Target, the bacterial preprotein translocase subunit TatB (possibly a single domain of it): MDSSVVDTRGLSCPQPVIKTINEIKKGEKKEITVLVDSDTARENISRALDAQGWKVLDVQPEDSGYKIKIGKK

Starting antibody Fv: VH: QVQLVQSGAEVVKPGASVKVSCKASGYTITDYAMHWVRQAPGQGLEWIGSIYPKYGIINYAQKFQGRATLTVDTSISTAYMELSRLRSDDTAVYYCTRVDYGRTPSMDVWGKGTTVTVSS VL: DIVMTQTPLSLSVTPGQPASISCKSSQSVLDSDGDNLLSWYLQKPGQSPQSLIYKASNRASGVPDRFSGSGSGTDFTLKISRVEAEDVGVYYCGQIMGLPHTFGSGTKVEIK

In silico complex, binder last:
Amino acid sequence: MDSSVVDTRGLSCPQPVIKTINEIKKGEKKEITVLVDSDTARENISRALDAQGWKVLDVQPEDSGYKIKIGKK
Amino acid sequence: QVQLVQSGAEVVKPGASVKVSCKASGYTITDYAMHWVRQAPGQGLEWIGSIYPKYGIINYAQKFQGRATLTVDTSISTAYMELSRLRSDDTAVYYCTRVDYGRTPSMDVWGKGTTVTVSS
Amino acid sequence: DIVMTQTPLSLSVTPGQPASISCKSSQSVLDSDGDNLLSWYLQKPGQSPQSLIYKASNRASGVPDRFSGSGSGTDFTLKISRVEAEDVGVYYCGQIMGLPHTFGSGTKVEIK
């Protein structure tokens, strides 16, 4: 159970960032996959990760959005 | 006890600007989003925009884009809403309100409102 | 924009009788976790709004249990099982699913 999925599609800013950070703060996972439906949400999440000691591991286009893998630095 | 204390009533002329303050107490202002909502006399509630200082995220309703400016001074735990190029239909009570997106996703604390009257 | 439609626009209620208010959204406010991002607020005469219900059905802290919320997706209802004099005011539904955040036009509740 080293990964989880956070689905933020359909949510308005800043909710995608907040859901992602809340999953990180649970401290239970080494890797998190985040689903977003906009460039803005992807960029906001990427920017917020530095303060959490996390980084983007991979970004895959998916439909009209992105599937983002994140993990600890 | 969480409180939002707003600045006093303003009477301004058309074309001027107004800056309303909202001092937060009982919580850390950067940990929550601050929203601004107005209510014209006898009317309902209209969302203006939001700021989440911790993440640097600011949103405006389209009709206020370019006229409204939301800021936070974290050193004095105070949020500000500035509205420029005022016109008579901007006369309203302006509220600050906190949103807790985590536990209780709603506008859970409201200021008492600041009456802004735009009068020629 | 997500349009929030409240009915009725006003209610005149005999004290102790029930009241029911409908709110319909033009788009679903149900998120992928199954939470309805729909809230109810009360604005008492001369006061700022106060939170009553969040996530469609959860009472905010300090709200009496005579208030209940129900519904999902696009159709929501606020019920007051026994209206009291302190319940007078304007009730608003509001959503934070989409931007801009939007509110219903309000339902004025009066005592006759």
């Amino acid at each position: 159970m080293d990964s989880s999925v956070v689905d933020t599609r359909g949510l308005s800013c800043p909710q995608p960032v907040i859901k992602t950070i809340n999953e990180i703060k649970k401290g239970e996972k080494k890797e998190i996959t985040v689903l977003v439906d906009s460039d803005t949400a992807r960029e906001n999440i990427s920017r917020a990760l530095d303060a959490q000691g996390w980084k983007v591991l991979d970004v895959q286009p998916e439909d009209s959005g992105y599937k983002i893998k994140i993990g600890k630095k | 006890q969480v409180q939002l204390v707003q600045s006093g009533a303003e009477v301004v002329k058309p074309g001027a600007s107004v800056k309303v303050s909202c001092k937060a107490s009982g919580y850390t202002i950067t940990d929550y989003a601050m929203h601004w909502v107005r209510q014209a006399p006898g009317q309902g509630l209209e969302w203006i925009g939001s700021i989440y200082p911790k993440y640097g995220i600011i949103n405006y309703a389209q009709k206020f884009q370019g006229r409204a400016t939301l800021t936070v001074d974290t050193s004095i735990s105070t949020a500000y809403m500035e509205l420029s190029r005022l016109r008579s239909d901007d006369t309203a009570v302006y509220y600050c309100t906190r949103v807790d997106y985590g536990r209780t996703p709603s506008m859970d604390v409201w200021g008492k409102g600041t009456t802004v009257t735009v009068s020629s | 924009d997500i349009v929030m439609t409240q009915t009725p626009l006003s209610l005149s209620v005999t004290p102790g009788q029930p009241a029911s208010i409908s709110c319909k959204s033009s788009q679903s406010v149900l998120d992928s976790d199954g939470d309805n991002l729909l809230s109810w607020y009360l604005q008492k005469p001369g006061q700022s709004p106060q939170s009553l219900i969040y996530k469609a059905s959860n009472r905010a802290s300090g709200v009496p249990d005579r208030f209940s919320g129900s519904g999902s997706g696009t159709d929501f209802t606020l019920k007051i099982s026994r209206v009291e004099a302190e319940d007078v005011g304007v009730y608003y539904c509001g959503q934070i699913m989409g931007l801009p955040h939007t509110f219903g036009s309000g339902t004025k509740v009066e005592i006759k």

The site on the target comprises a loop from R9 to C13, a helical stretch bearing P14, Q15, V17, I18, I21, N22 and K25, and a second bearing T40, N44, R47 and A48. Antibody residues are labelled heavy or light and numbered sequentially along each chain; all other residues are the target's. None of these antibodies has been made or assayed, so every structure and outcome is a prediction.

## Design 1

The predicted effect of heavy I57V with light D31N, S32F and G98S on binding is a large reduction. In the parent sequence, heavy I57 rests against P14, V17 and N44, light D31 forms a salt bridge with K19, and light S32 hydrogen-bonds to the D7 backbone. The mutations shorten the first, neutralize the second and remove the hydroxyl of the third, but the variant has no reliable pose to show which matters.

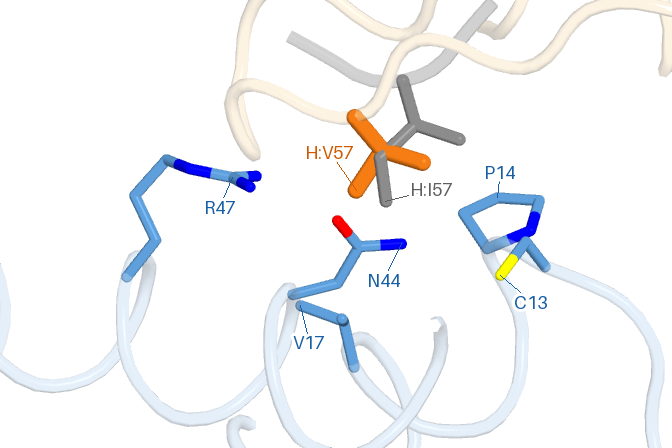
Heavy I57V beside target C13, P14, V17, N44 and R47, with the old side chain gray, the new one orange and target residues blue. These views use one predicted model apiece and draw its polar contacts as dashes; a bond that most other predictions lack is treated as absent in the text.

## Design 2

The light L37I variant is predicted to bind about as well as the parent sequence. This CDR-L1 leucine only grazes L11 and Q15, and isoleucine still grazes Q15. Heavy I57 slips off V17 at no apparent cost. The mutation is not kept.

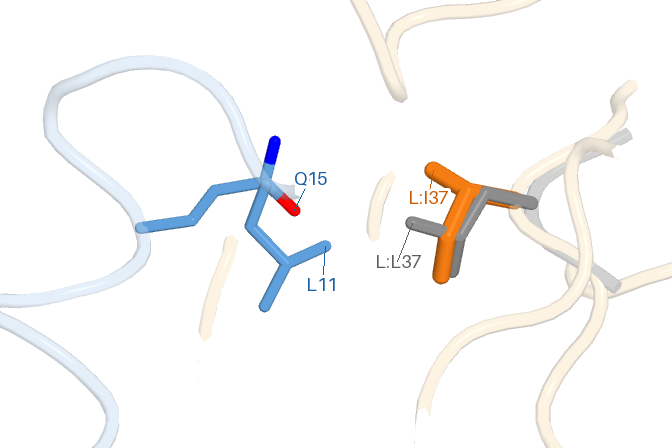
Light L37I near target L11 and Q15.

## Design 3

Heavy Y52F makes predicted binding essentially no different. Either ring lies against P14 and I18, suggesting that the hydroxyl adds little on this nonpolar patch. The parent sequence stands.

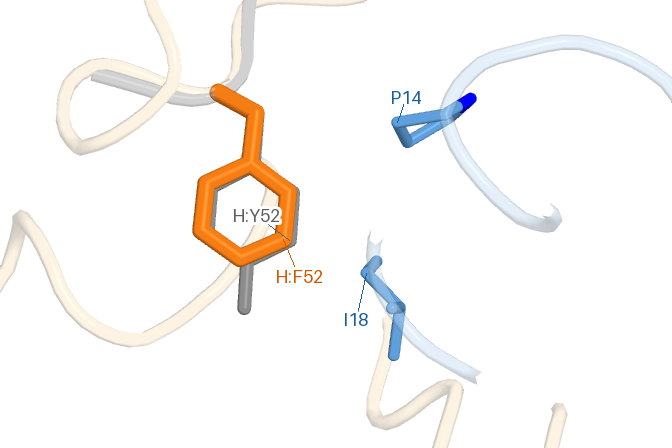
Heavy Y52F beside target P14 and I18.

## Design 4

With heavy Y101D, the antibody is expected to bind more avidly. The CDR-H3 tyrosine covers P14, Q15 and I18, whereas aspartate only brushes them, and the pose shifts. Light S32 now hydrogen-bonds to the backbone of R9 and G10, and heavy Y52 leaves I18 and picks up C13. Heavy K54 no longer sits close to the like-charged K25, though light D31 loses its salt bridge to K19. The smaller side chain may let the antibody seat better overall. This becomes the parent sequence.

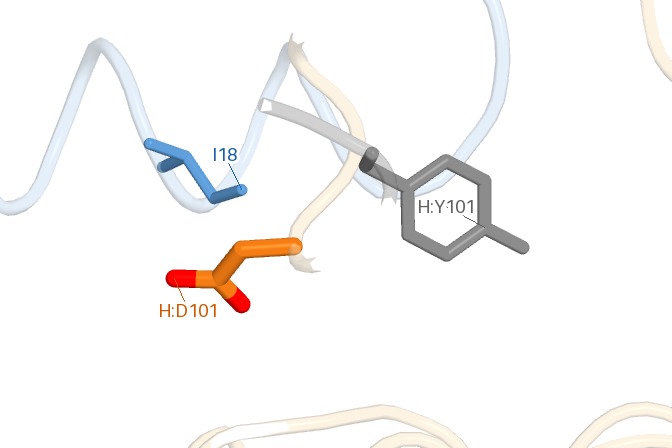
Heavy Y101D near target I18, with the old binder laid onto the new pose.

## Design 5

The modelled effect of heavy Y52R and Y55R with light S32R and L99I is a steep loss of binding. In the parent sequence, heavy Y52 meets C13 and P14, and heavy Y55 covers V17, I18 and I21. Arginines may suit these nonpolar surfaces poorly, but no dependable pose emerges to confirm it.

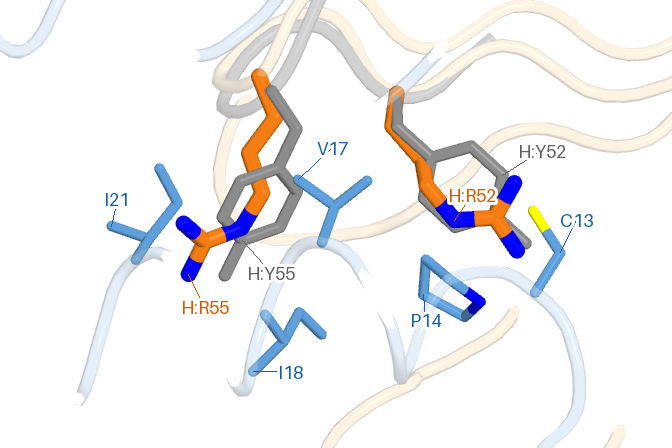
Heavy Y55R and Y52R with target C13, P14, V17, I18 and I21.

## Design 6

The variant with heavy Y55M and G56W and light D33L and I96S is expected to bind far less avidly than the parent sequence. It gives up the ring over V17, I18 and I21, adds bulk near R47, and removes the charge that pairs light D33 with K19. Its pose is too uncertain to separate these effects.

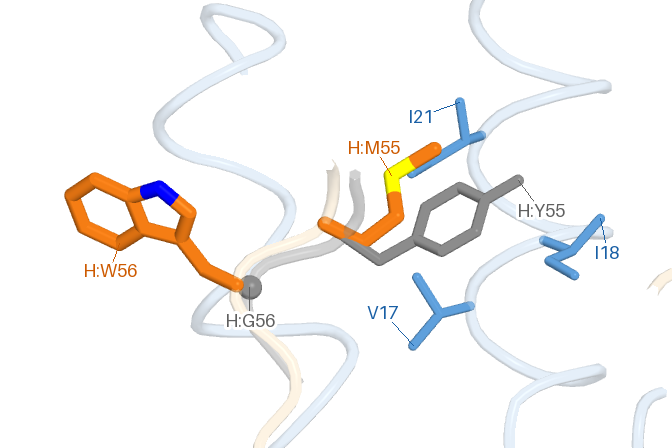
Heavy Y55M and G56W near target V17, I18 and I21, with the variant laid onto the earlier design's pose.

## Design 7

Heavy Y52Q and R103S with light D31E and L37F make predicted binding much weaker. Heavy Y52 loses its ring at C13 and P14, while the light mutations enlarge side chains beside L11 and S12. Lost packing or crowding could be responsible, but the model cannot place this variant reliably.

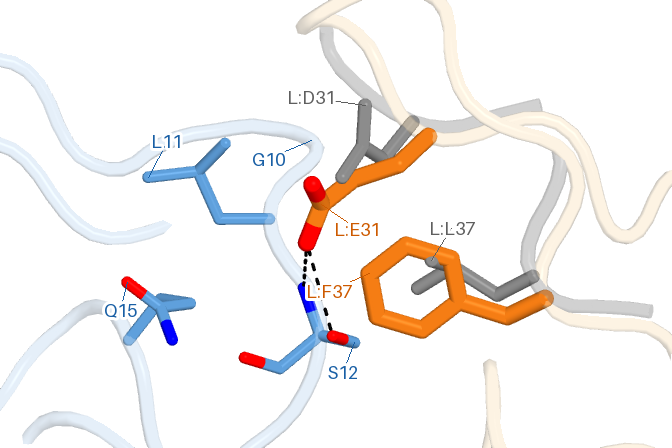
Light D31E and L37F with target G10, L11, S12 and Q15.

## Design 8

With heavy G102D and S106N and light I96L and L99Y, the antibody is predicted to bind more avidly. Light L99 hardly reaches T40, whereas the larger tyrosine settles against C13. The other new residues make little or no contact. Heavy N59 gains a hydrogen bond to N44, and light L37 and M97 close in on S12, while heavy Y52 leaves C13 and P14 and heavy Y55 leaves V17. A closer fit around the target loop may explain the gain, though no mutation is isolated. All four carry forward.

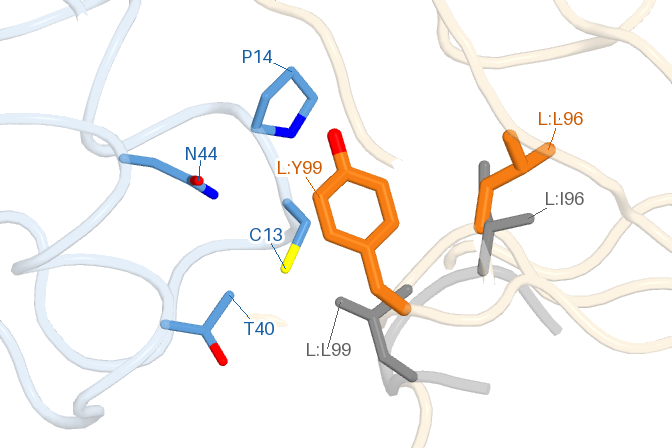
Light L99Y and I96L with target C13, P14, T40 and N44.

## Design 9

The computed effect of heavy D102A on binding, judged against the parent sequence, is neutral. Alanine sits against I18, which aspartate only skims, and heavy Y55 gains a hydrogen bond to N22. The charge seems dispensable, yet the added contacts bring no clear benefit. Aspartate stays.

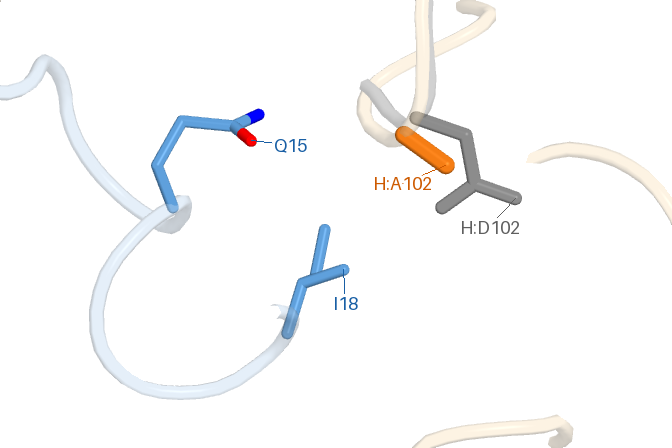
Heavy D102A beside target Q15 and I18.

## Design 10

The heavy Y55E variant is predicted to bind far less avidly than the parent sequence. Glutamate still touches I18 and I21, but it replaces a broad aromatic face with a charged group. A carboxylate is costly to strip of water beside hydrophobic residues, which probably explains the loss. Tyrosine stays.

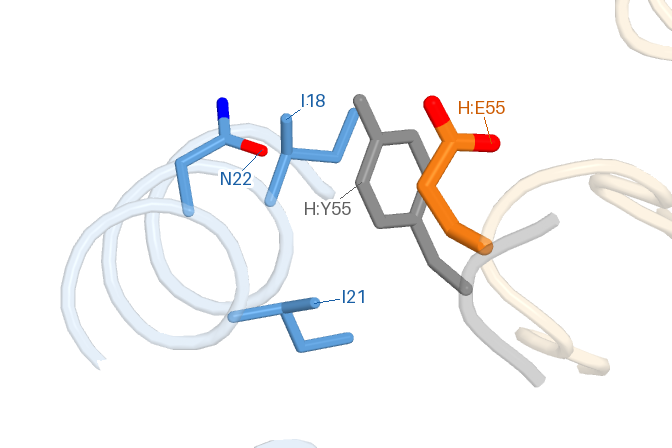
Heavy Y55E beside target I18, I21 and N22.

## Design 11

Heavy Y55G, N59Y and D101R with light Y99K make modelled binding much weaker. They remove the rings at I18, I21 and C13, replace the amide that bonds to N44, and reverse a charge beside P14. Any of these could contribute, and no trustworthy pose remains.

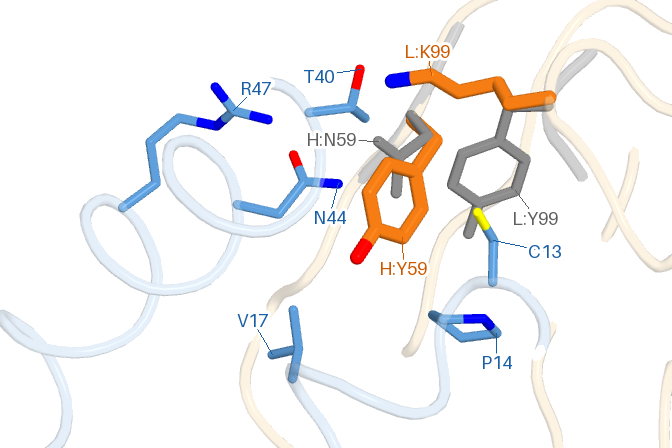
Heavy N59Y and light Y99K near target C13, P14, V17, T40, N44 and R47, with the variant laid onto the earlier design's pose.

## Design 12

With heavy I57L, the antibody is expected to bind more avidly. This CDR-H2 isoleucine contacts P14 and V17, and leucine holds both while also reaching N44. Leucine has the same size but branches farther from the backbone, which seems to fit better between the helices. It joins the parent sequence.

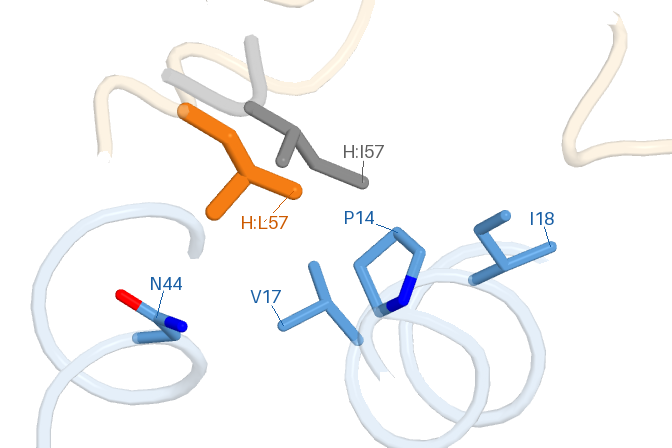
Heavy I57L among target P14, V17, I18 and N44.

## Design 13

The predicted effect of heavy P105Y on binding is a reduction. Tyrosine presses against Q15, which proline scarcely touches, so the contacts do not explain the loss. Proline may help shape CDR-H3 in this background. The parent sequence is unchanged.

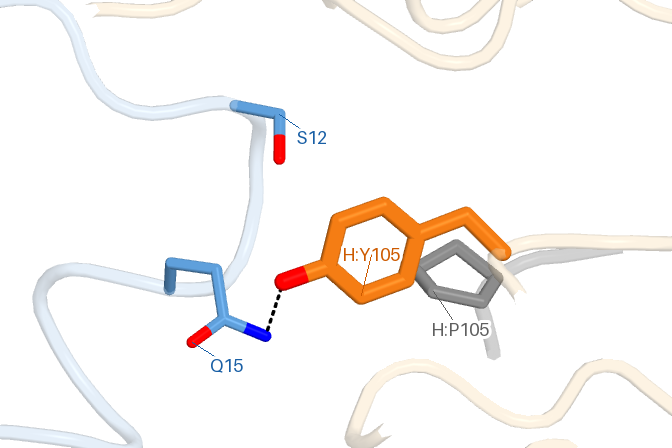
Heavy P105Y near target S12 and Q15.

## Design 14

The variant with heavy K54E, G56N and P105Y and light D35N is predicted to bind more avidly than the parent sequence. Heavy E54 forms a salt bridge with K25, where lysine offered only a like charge. Heavy N56 hydrogen-bonds to the R47 backbone, which glycine did not engage. Heavy Y105 only brushes S12 and Q15, and light N35 has no steady contact.

Elsewhere, heavy Y52 and D101 meet I18 and heavy Y55 bonds to N22, while light D33 loses its salt bridge to K19. Since heavy P105Y alone is unfavorable, the new CDR-H2 interactions are the likelier source of the gain, though neither mutation there is tested singly. All four mutations carry forward.

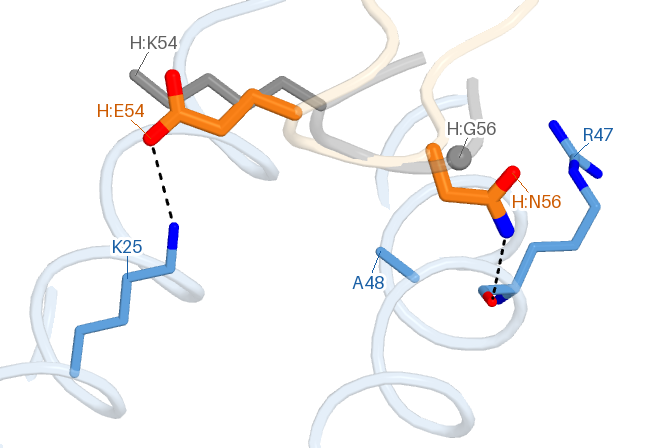
Heavy G56N and K54E with target K25, R47 and A48.

## Design 15

Heavy Y55H, N56Y and D101R with light Y99H make computed binding much weaker. Heavy H55 keeps I18, I21 and the bond to N22, but heavy Y56 loses the R47 bond, heavy R101 leaves P14, and light H99 trades T40 for P14. The heavy E54 salt bridge and the heavy N59 bond to N44 also disappear. The weakened polar network around CDR-H2 is a plausible cause.

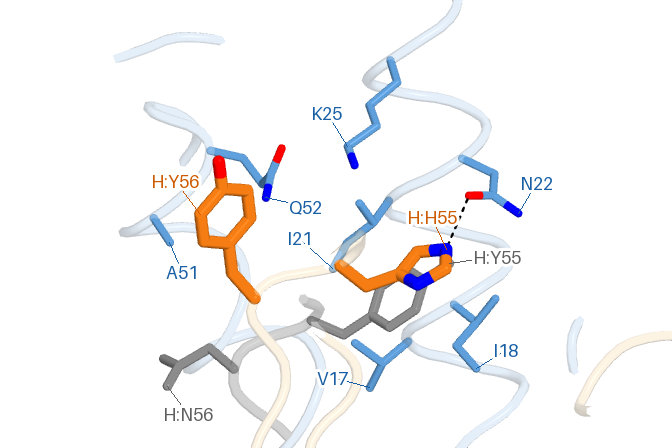
Heavy Y55H and N56Y with target V17, I18, I21, N22, K25, A51 and Q52.

## Design 16

With heavy R103K, the antibody is expected to bind much as before. Neither side chain makes lasting contact with the target, and the charge is conserved. Arginine stays.

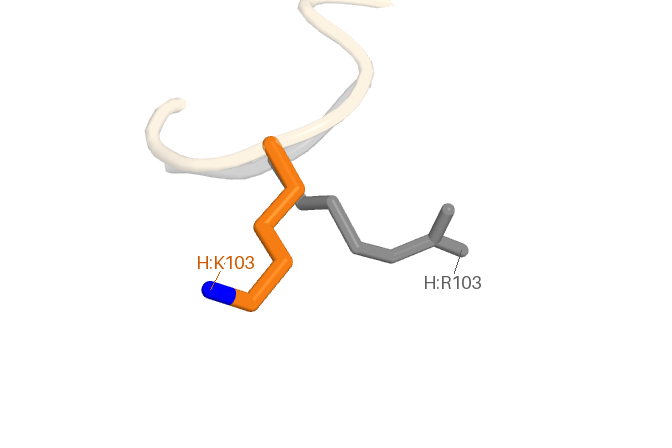
Heavy R103K, with no target residue close enough to be drawn.

## Design 17

The modelled effect of heavy D101S with light S32F, L96Q and Y99M is a large reduction in binding. Light F32 lies against R9 and G10 but has no hydroxyl to bond to the R9 backbone. Heavy S101 loses I18, light M99 loses T40, and the CDR-H2 bonds to N22 and R47 go too. A new backbone bond from light Q96 to S12 and the restored salt bridge between light D33 and K19 apparently cannot compensate.

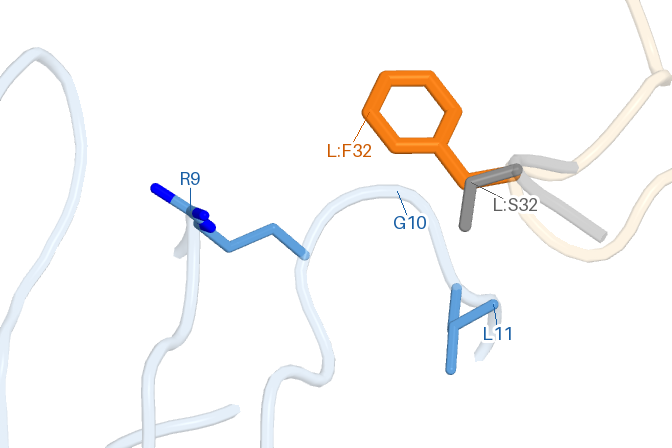
Light S32F beside target R9, G10 and L11.

## Design 18

The light M97R variant is predicted to bind less avidly than the parent sequence. This CDR-L3 methionine lies along L11 and S12, its backbone bonded to that of C13. Arginine keeps that bond and adds others to the G10 and L11 backbone, but gives up the packing against L11. Heavy Y52 and D101 also leave I18, and heavy L57 leaves V17. The lost hydrophobic contact seems to outweigh the new bonds, and methionine stays.

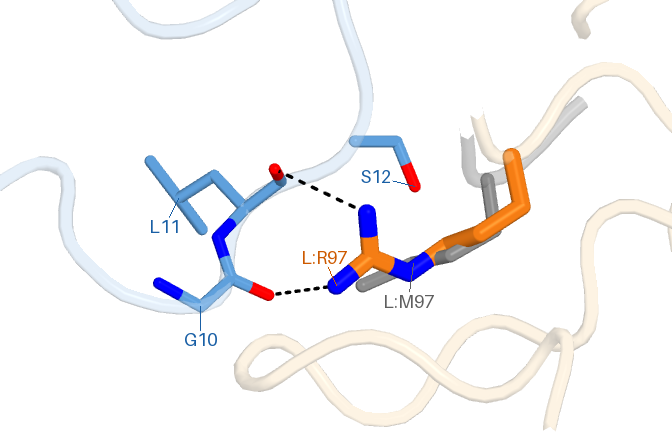
Light M97R beside target G10, L11 and S12.

## Final sequence and target preferences

Design 14 is the best overall, with a confidently modelled interface and far better predicted binding than the start. It carries heavy K54E, G56N, I57L, Y101D, G102D, P105Y and S106N, and light D35N, I96L and L99Y.

Final Fv: VH: QVQLVQSGAEVVKPGASVKVSCKASGYTITDYAMHWVRQAPGQGLEWIGSIYPEYNLINYAQKFQGRATLTVDTSISTAYMELSRLRSDDTAVYYCTRVDDDRTYNMDVWGKGTTVTVSS VL: DIVMTQTPLSLSVTPGQPASISCKSSQSVLDSDGNNLLSWYLQKPGQSPQSLIYKASNRASGVPDRFSGSGSGTDFTLKISRVEAEDVGVYYCGQLMGYPHTFGSGTKVEIK

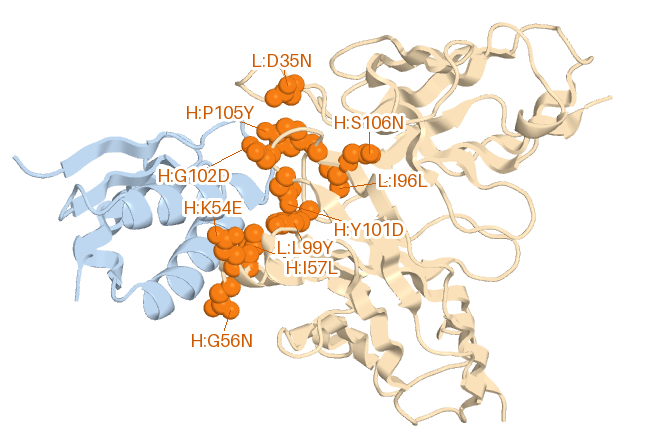
The final complex, with the target pale blue, the binder pale orange and side chains that differ from the start as orange spheres.

On the target's helices, the predictions favor nonpolar cover with polar partners around it. That means tyrosine at heavy 55 over I18 and I21, leucine at heavy 57 against P14, V17 and N44, and an aromatic ring at heavy 52. At heavy 101, aspartate is preferred to the bulkier tyrosine. On less direct evidence, they favor an acid at heavy 54 facing K25 and amides at heavy 56 and 59 for the R47 backbone and N44.

Along the target's loop, the best model uses serine at light 32 to bond to the backbone of R9 and G10, methionine at light 97 over L11 and S12, and tyrosine at light 99 against C13 and T40. Heavy 102 and 103 and light 37 tolerate the substitutions tried alone.

The predictions argue against glutamate at heavy 55, arginine at light 97, and changing several established contact residues at once. An extra contact is not enough in itself, especially if it costs hydrophobic packing.